Biochemist: Which surface of the target, a YacL family protein from Vibrio, does this minibinder cover?

Structural biologist: A largely acidic face of strands, helices and loops, with exposed aromatic side chains. The structures and binding effects are all model predictions, so experiments could disagree.

Biochemist: The target is MEYEFTRNIFLGEYYVRCEMGYEVVARWLQEEIATSSDKIEQINEIISQSKSNPTKTFQYLGQEISVVFEDGEVLIRENCTGQPLELEEDFSIYESESESSCGLVDFESFLASWSEFIR

The starting binder is MSAEELVELFLEELRGVMSEATLREIREIAEKKVRWYTYIGIIDPERRLRLIARSVFIRLLEKKASPELRRRYLEAFRRVIRRYREERRAQ

This is the structural model for those sequences.
């Protein structure tokens, strides 16, 4: 997974872009985590637990997008809705804007790179 | 018509549908998203509004709102999109 980070100097804001197929991963990092050191620390603790118990399922619940850790894989997806037809009719988006997955090692590297960039 | 103008029209359509506190929350969400969209190259105002409205729906409405409130929300979105498309054709 390729990615790019940018700083808006005027607003002191940080932005992420991920390659095609990983748009939801960029959305998650940008909107659920942003520059929160507490959230980054929580995610790193979950990664550590997942490495120690790879067959166990771990989650990080977001307001809009959640992350599931299992078997050395990371699934990033929009929260399940009770009204999927409304989302498909009026608010259609690309599939990779709603769900994507990557390896745990790649995800850990991605988060570490972000943490270093925003320091 | 800019994405910021579309967001303002959407908020006006939601007045009387949503509380003032909710409208302020939607505005804050929208402003941050528009800045990020600019940097990642999503520039089409209609797409920006659609993405914002989707995010608000998932965060604030999907699990909490009555079917009637969801319907009024969708109708407000459709009215803004219709107005935008009509204005585009006139240009």

After R89A, does the binder hold the target more or less avidly?

Structural biologist: Apparently neither; predicted binding is unchanged. In the binder's fourth helix, neither arginine nor alanine makes steady target contact here. The starting sequence remains the working design.

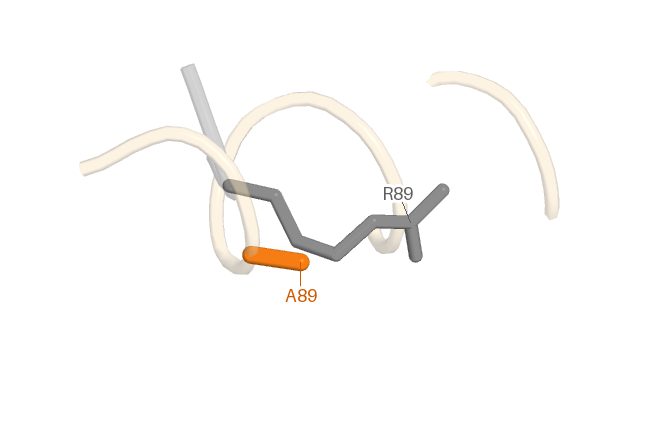
R89A, with no target residue near enough to draw; close-ups show old side chains gray, new ones orange and target residues blue. Dashes in these pictures mark polar contacts in a single prediction; a bond that most other predictions lack is treated as absent in the text.

Biochemist: Any binding benefit from I58F?

Structural biologist: None. It's a large predicted liability. In the third helix, isoleucine rests against target E64, whereas phenylalanine finds no steady partner, and binder E62 loses target T81 and G82. The rigid ring probably fits poorly. I58 stays.

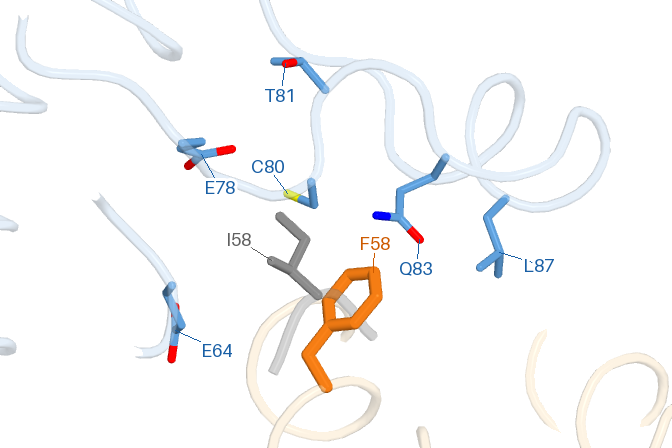
I58F with target E64, E78, T81 and L87.

Biochemist: Does I40M leave binding intact?

Structural biologist: Yes, and the model says it improves it. This second-helix side chain moves from target R17 to A26, R27 and Q30, perhaps because flexible methionine reaches their nonpolar portions. Binder Y37 gains a hydrogen bond to target E31, while binder Y39 loses its backbone bond to R17. I40M enters the working design.

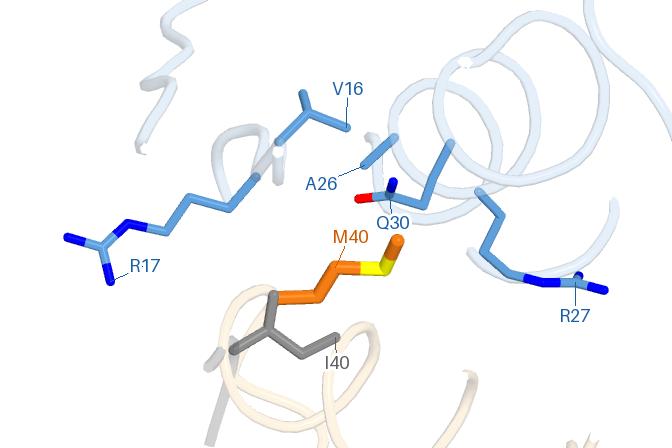
I40M with target R17, A26, R27 and Q30.

Biochemist: I need a binder at least as good as the working design. Does the E62N variant clear that bar?

Structural biologist: No, it's predicted to fall short, so E62 stays. Both residues only graze target T81 from the third helix, which explains little. Hydrogen bonds lost elsewhere, including binder Y37's to target E31, may matter.

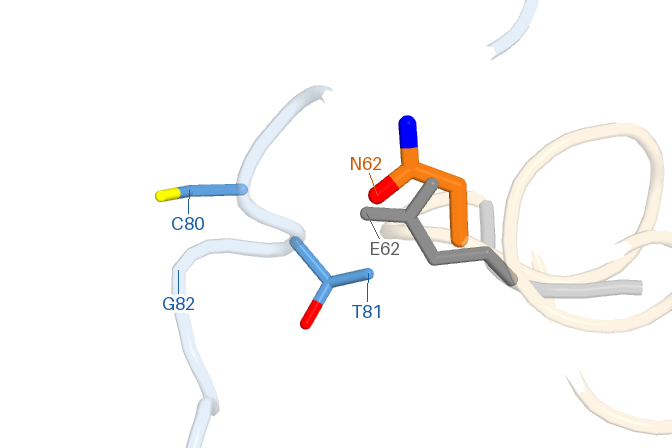
E62N with target C80, T81 and G82.

Biochemist: Is binding more or less avid after I42E?

Structural biologist: Less avid, the model suggests. This loop isoleucine brushes target E23 and E97; glutamate makes no steady contact, plausibly repelled by those acids. Binder M40 also loses target A26 and R27. I42 stays.

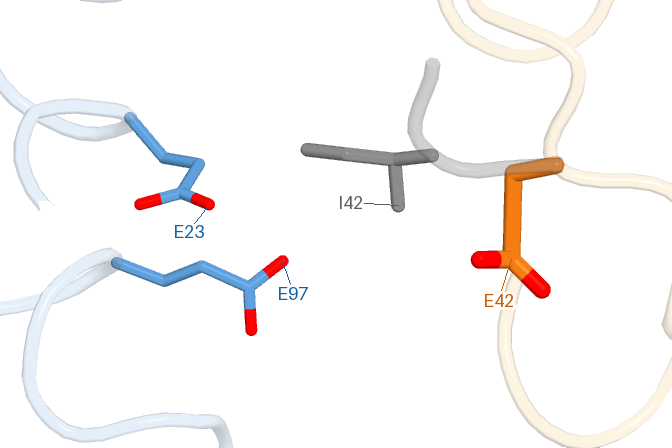
I42E with target E23 and E97.

Biochemist: Does W36A bring any benefit?

Structural biologist: Yes, a predicted benefit. Tryptophan, in the second helix, touches target Y15, Q30 and E31; alanine keeps only Q30. Yet binder K32 now meets target E13, and binder I42 meets R27, so removing bulk may let the neighbors settle closer. The working design becomes I40M/W36A.

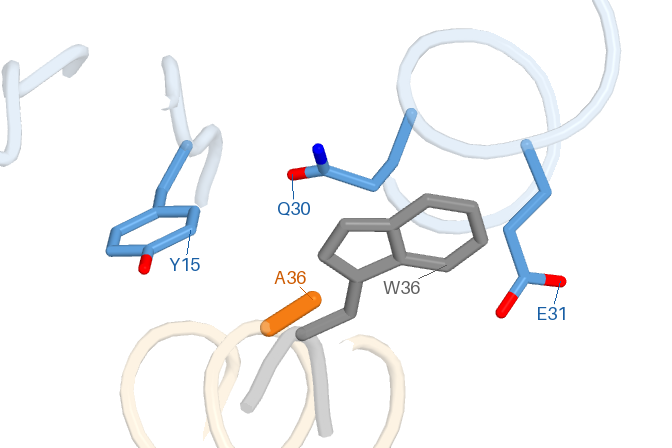
W36A with target Y15, Q30 and E31.

Biochemist: Does binding survive A36R intact?

Structural biologist: No, it impairs predicted binding. Arginine adds target Y15 and a salt bridge with E31 to alanine's Q30 contact, but binder Y37 loses its hold on E31. The new bridge may displace a more useful interaction. A36 stays.

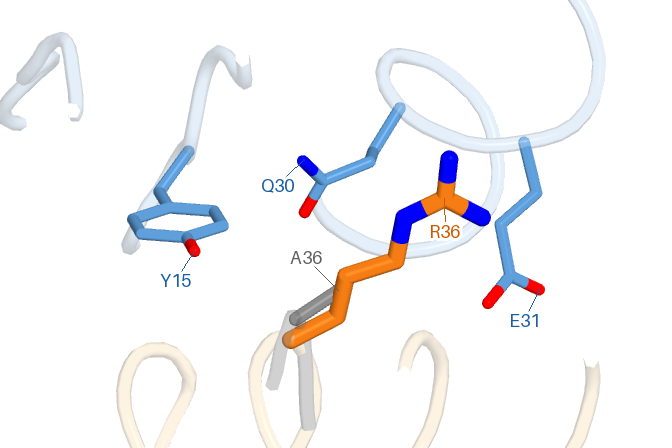
A36R with target Y15, Q30 and E31.

Biochemist: Is the R78Y variant at least as good as the working design?

Structural biologist: Yes, the prediction matches it, though without a gain R78 stays. Tyrosine trades this fourth-helix salt bridge with target D90 for contact with L87 and a hydrogen bond to E86's backbone. Binder R85 takes over D90, possibly compensating.

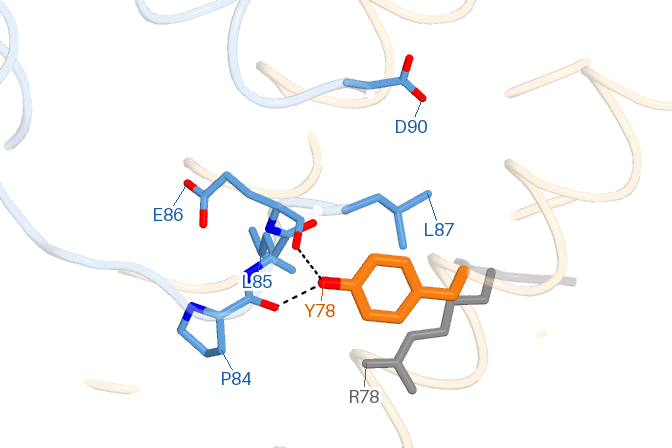
R78Y with target E86, L87 and D90.

Biochemist: More avid or less with S55A?

Structural biologist: Neither, by prediction. Serine in the third helix hydrogen-bonds to target E64, which alanine merely grazes, so that bond seems dispensable. The edit isn't kept.

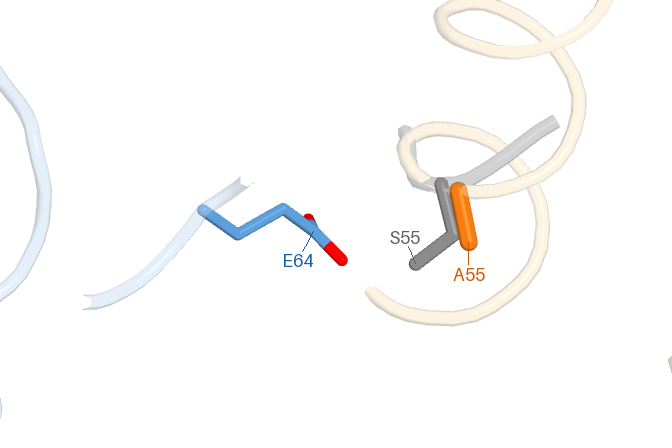
S55A with target E64.

Biochemist: Is anything gained from Y39R?

Structural biologist: No, it's a modelled liability. From the second helix, tyrosine lies across target F5, T6, Y15, V16 and R17; arginine retains only Y15. A broad ring likely covers these strands better than a thin, charged chain. Y39 stays.

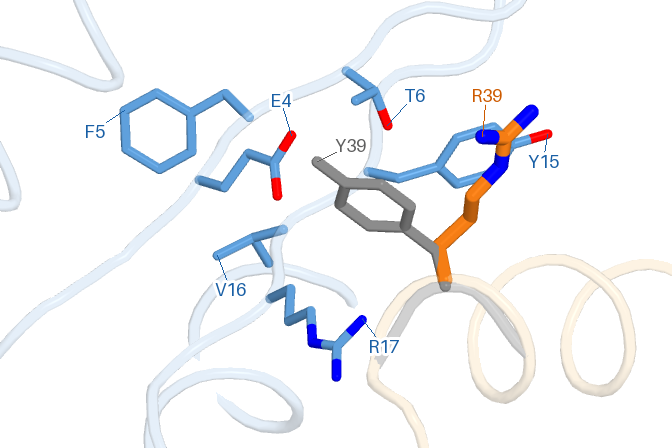
Y39R with target F5, T6, Y15, V16 and R17.

Biochemist: Does A36L preserve binding?

Structural biologist: No, predicted binding suffers badly. Leucine keeps target Q30 and adds Y15, so the contacts don't explain the drop. Since alanine also beats tryptophan and arginine, I infer that a small side chain suits this spot. A36 stays.

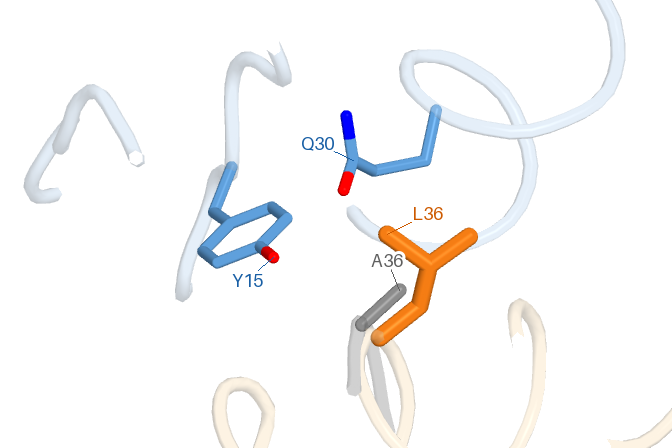
A36L with target Y15 and Q30.

Biochemist: Does the R59Q variant measure up to the working design?

Structural biologist: Yes, it's a predicted match, and isn't adopted. Arginine in the third helix skims target Q63, while glutamine hydrogen-bonds to E64. Losses elsewhere, including binder I58's contact with target L87, may offset that bond.

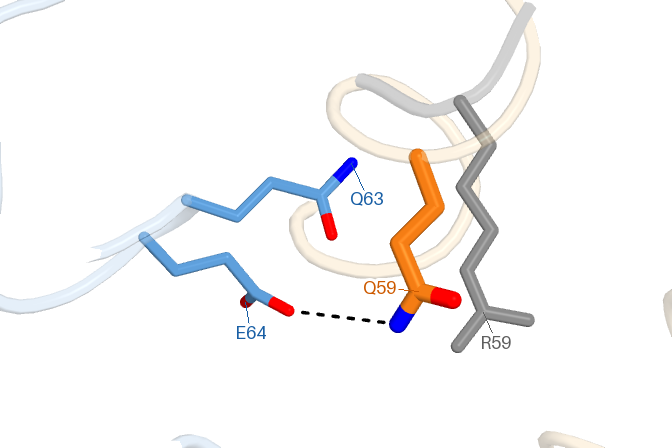
R59Q with target Q63 and E64.

Biochemist: Does R70K make binding more or less avid?

Structural biologist: It looks unchanged in the model. This fourth-helix arginine only just reaches target E86, and lysine keeps the charge without a steady partner, so little seems at stake. R70 stays.

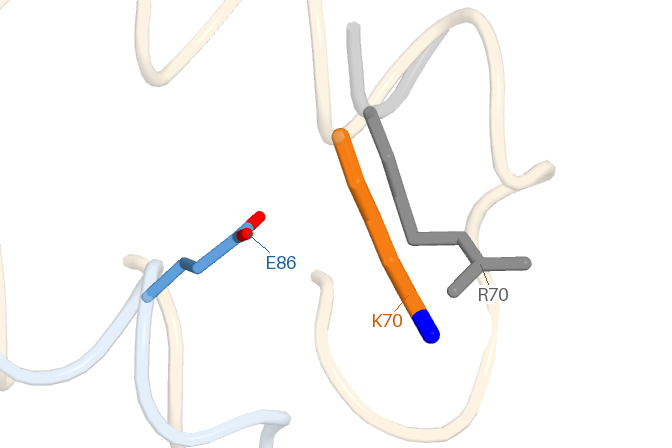
R70K with target E86.

Biochemist: Any benefit from A53W?

Structural biologist: No predicted benefit, no harm. Alanine in the third helix touches target F91; tryptophan meets L87 instead, and the binder shifts. It seems to accommodate the bulk by exchanging contacts, with binder R54 also leaving F91. A53 stays.

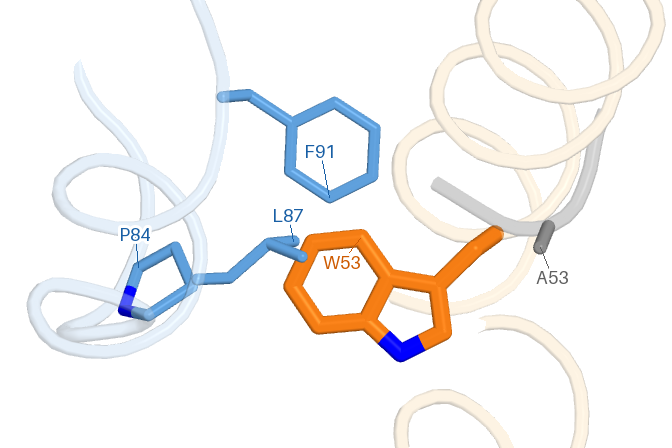
A53W with target P84, L87 and F91.

Biochemist: Does I58L leave binding intact?

Structural biologist: Yes, essentially untouched in the prediction. Both isomers sit against target E64 and L87. Given the phenylalanine result, a medium aliphatic side chain seems to fit, whichever way it branches. I58 stays.

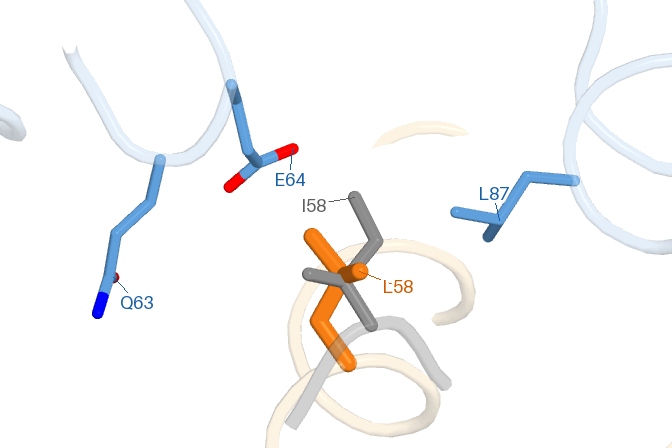
I58L with target Q63, E64 and L87.

Biochemist: Does the Y39D variant clear the working design's bar?

Structural biologist: No, it's predicted to fall far short. The model cannot place this binder reliably, so I can't describe aspartate's contacts. Presumably a short acid cannot replace the ring's coverage of the strands around target Y15, and suits an acidic target poorly. Y39 stays.

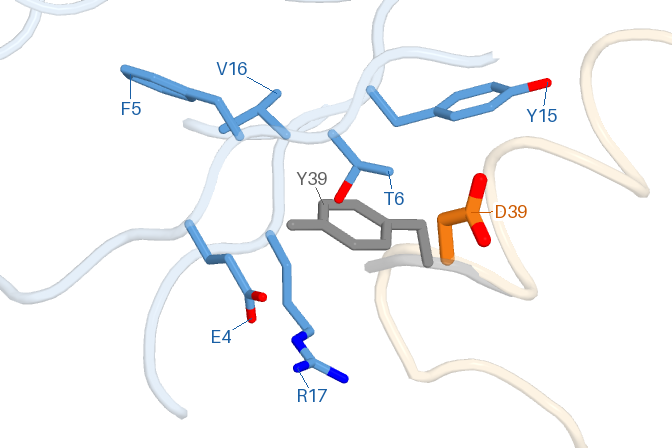
Y39D with target F5, T6, Y15, V16 and R17.

Biochemist: And after L61I, more or less avid?

Structural biologist: Apparently neither, as modelled. Leucine in the third helix leans on target P84, while isoleucine just brushes E86, suggesting the proline contact isn't essential. L61 stays.

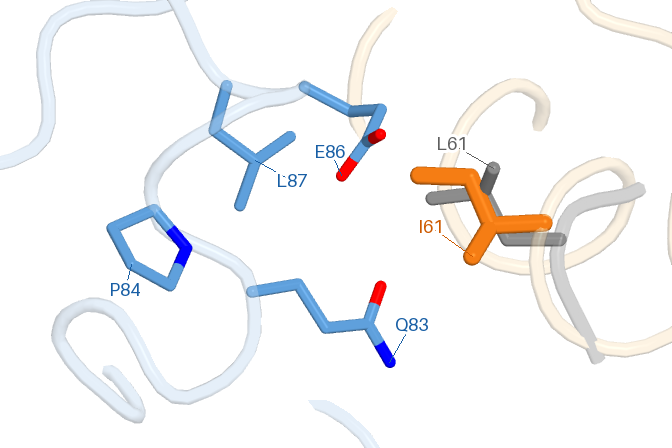
L61I with target P84, E86 and L87.

Biochemist: Does binding benefit from R78N?

Structural biologist: Neither benefit nor harm is predicted. The binder shifts, and asparagine replaces the salt bridge to target D90 with hydrogen bonds to its backbone and to S92, plus contact with F91. As with tyrosine, the bridge appears replaceable. R78 stays.

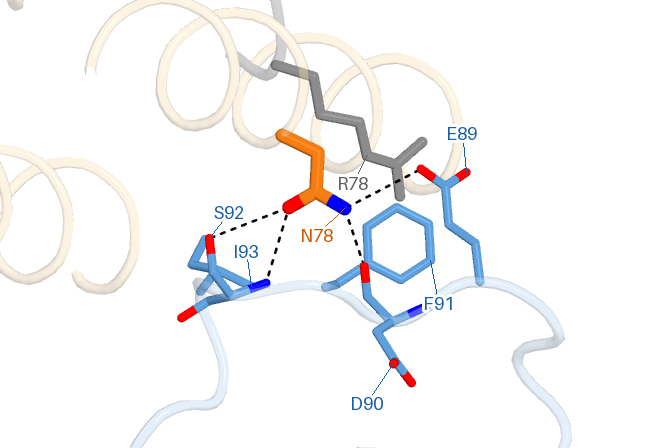
R78N with target D90, F91 and S92.

Biochemist: Is binding intact with R48Q?

Structural biologist: Yes, and it's predicted to improve, so the edit is kept. Neither residue makes steady target contact from this third-helix position, so the contacts offer no explanation.

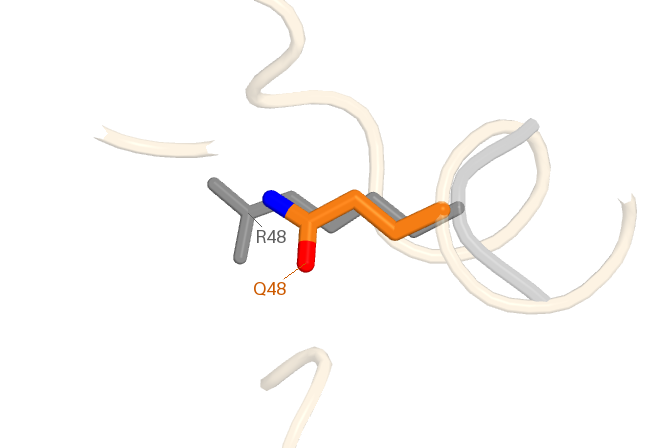
R48Q, with no target residue near enough to draw.

Biochemist: Which design comes out best overall?

Structural biologist: W36A/I40M/R48Q, predicted to be far better than the start, with a confidently modelled interface. Its sequence is MSAEELVELFLEELRGVMSEATLREIREIAEKKVRAYTYMGIIDPERQLRLIARSVFIRLLEKKASPELRRRYLEAFRRVIRRYREERRAQ

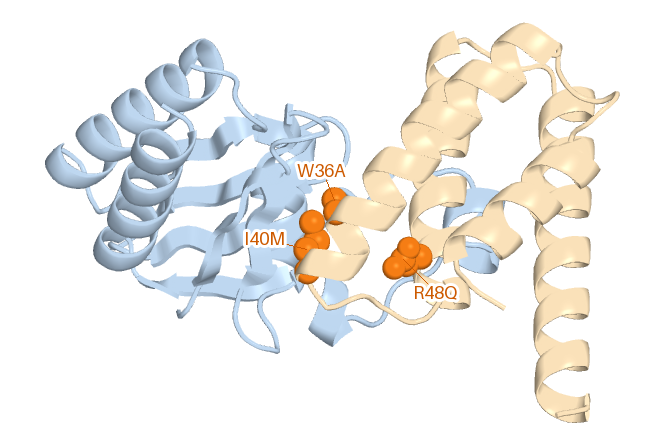
The final complex, with the target pale blue, the binder pale orange and side chains that differ from the start as orange spheres.

Biochemist: So what does this target want from a binder?

Structural biologist: In the second helix, the predictions favor tyrosine at binder position 39 across the target's strands, methionine at 40 against A26, R27 and Q30, and little bulk at 36. They also favor isoleucine or leucine at 58, against target E64 and L87, and, for unclear reasons, glutamine over arginine at 48.

Binder F57, L74 and F77 gather around target F91, while binder K33, R35, R47 and R54 pair with target glutamates. That suggests nonpolar packing supported by positive charge, though no variant tests those positions. Binder positions 53, 55, 59, 61, 70, 78 and 89 tolerate the edits tried.

The predictions argue against large side chains at binder position 36, charged replacements at 39, glutamate at 42, phenylalanine at 58 and asparagine at 62. They favor fit over added contacts, since even a new salt bridge can accompany weaker modelled binding.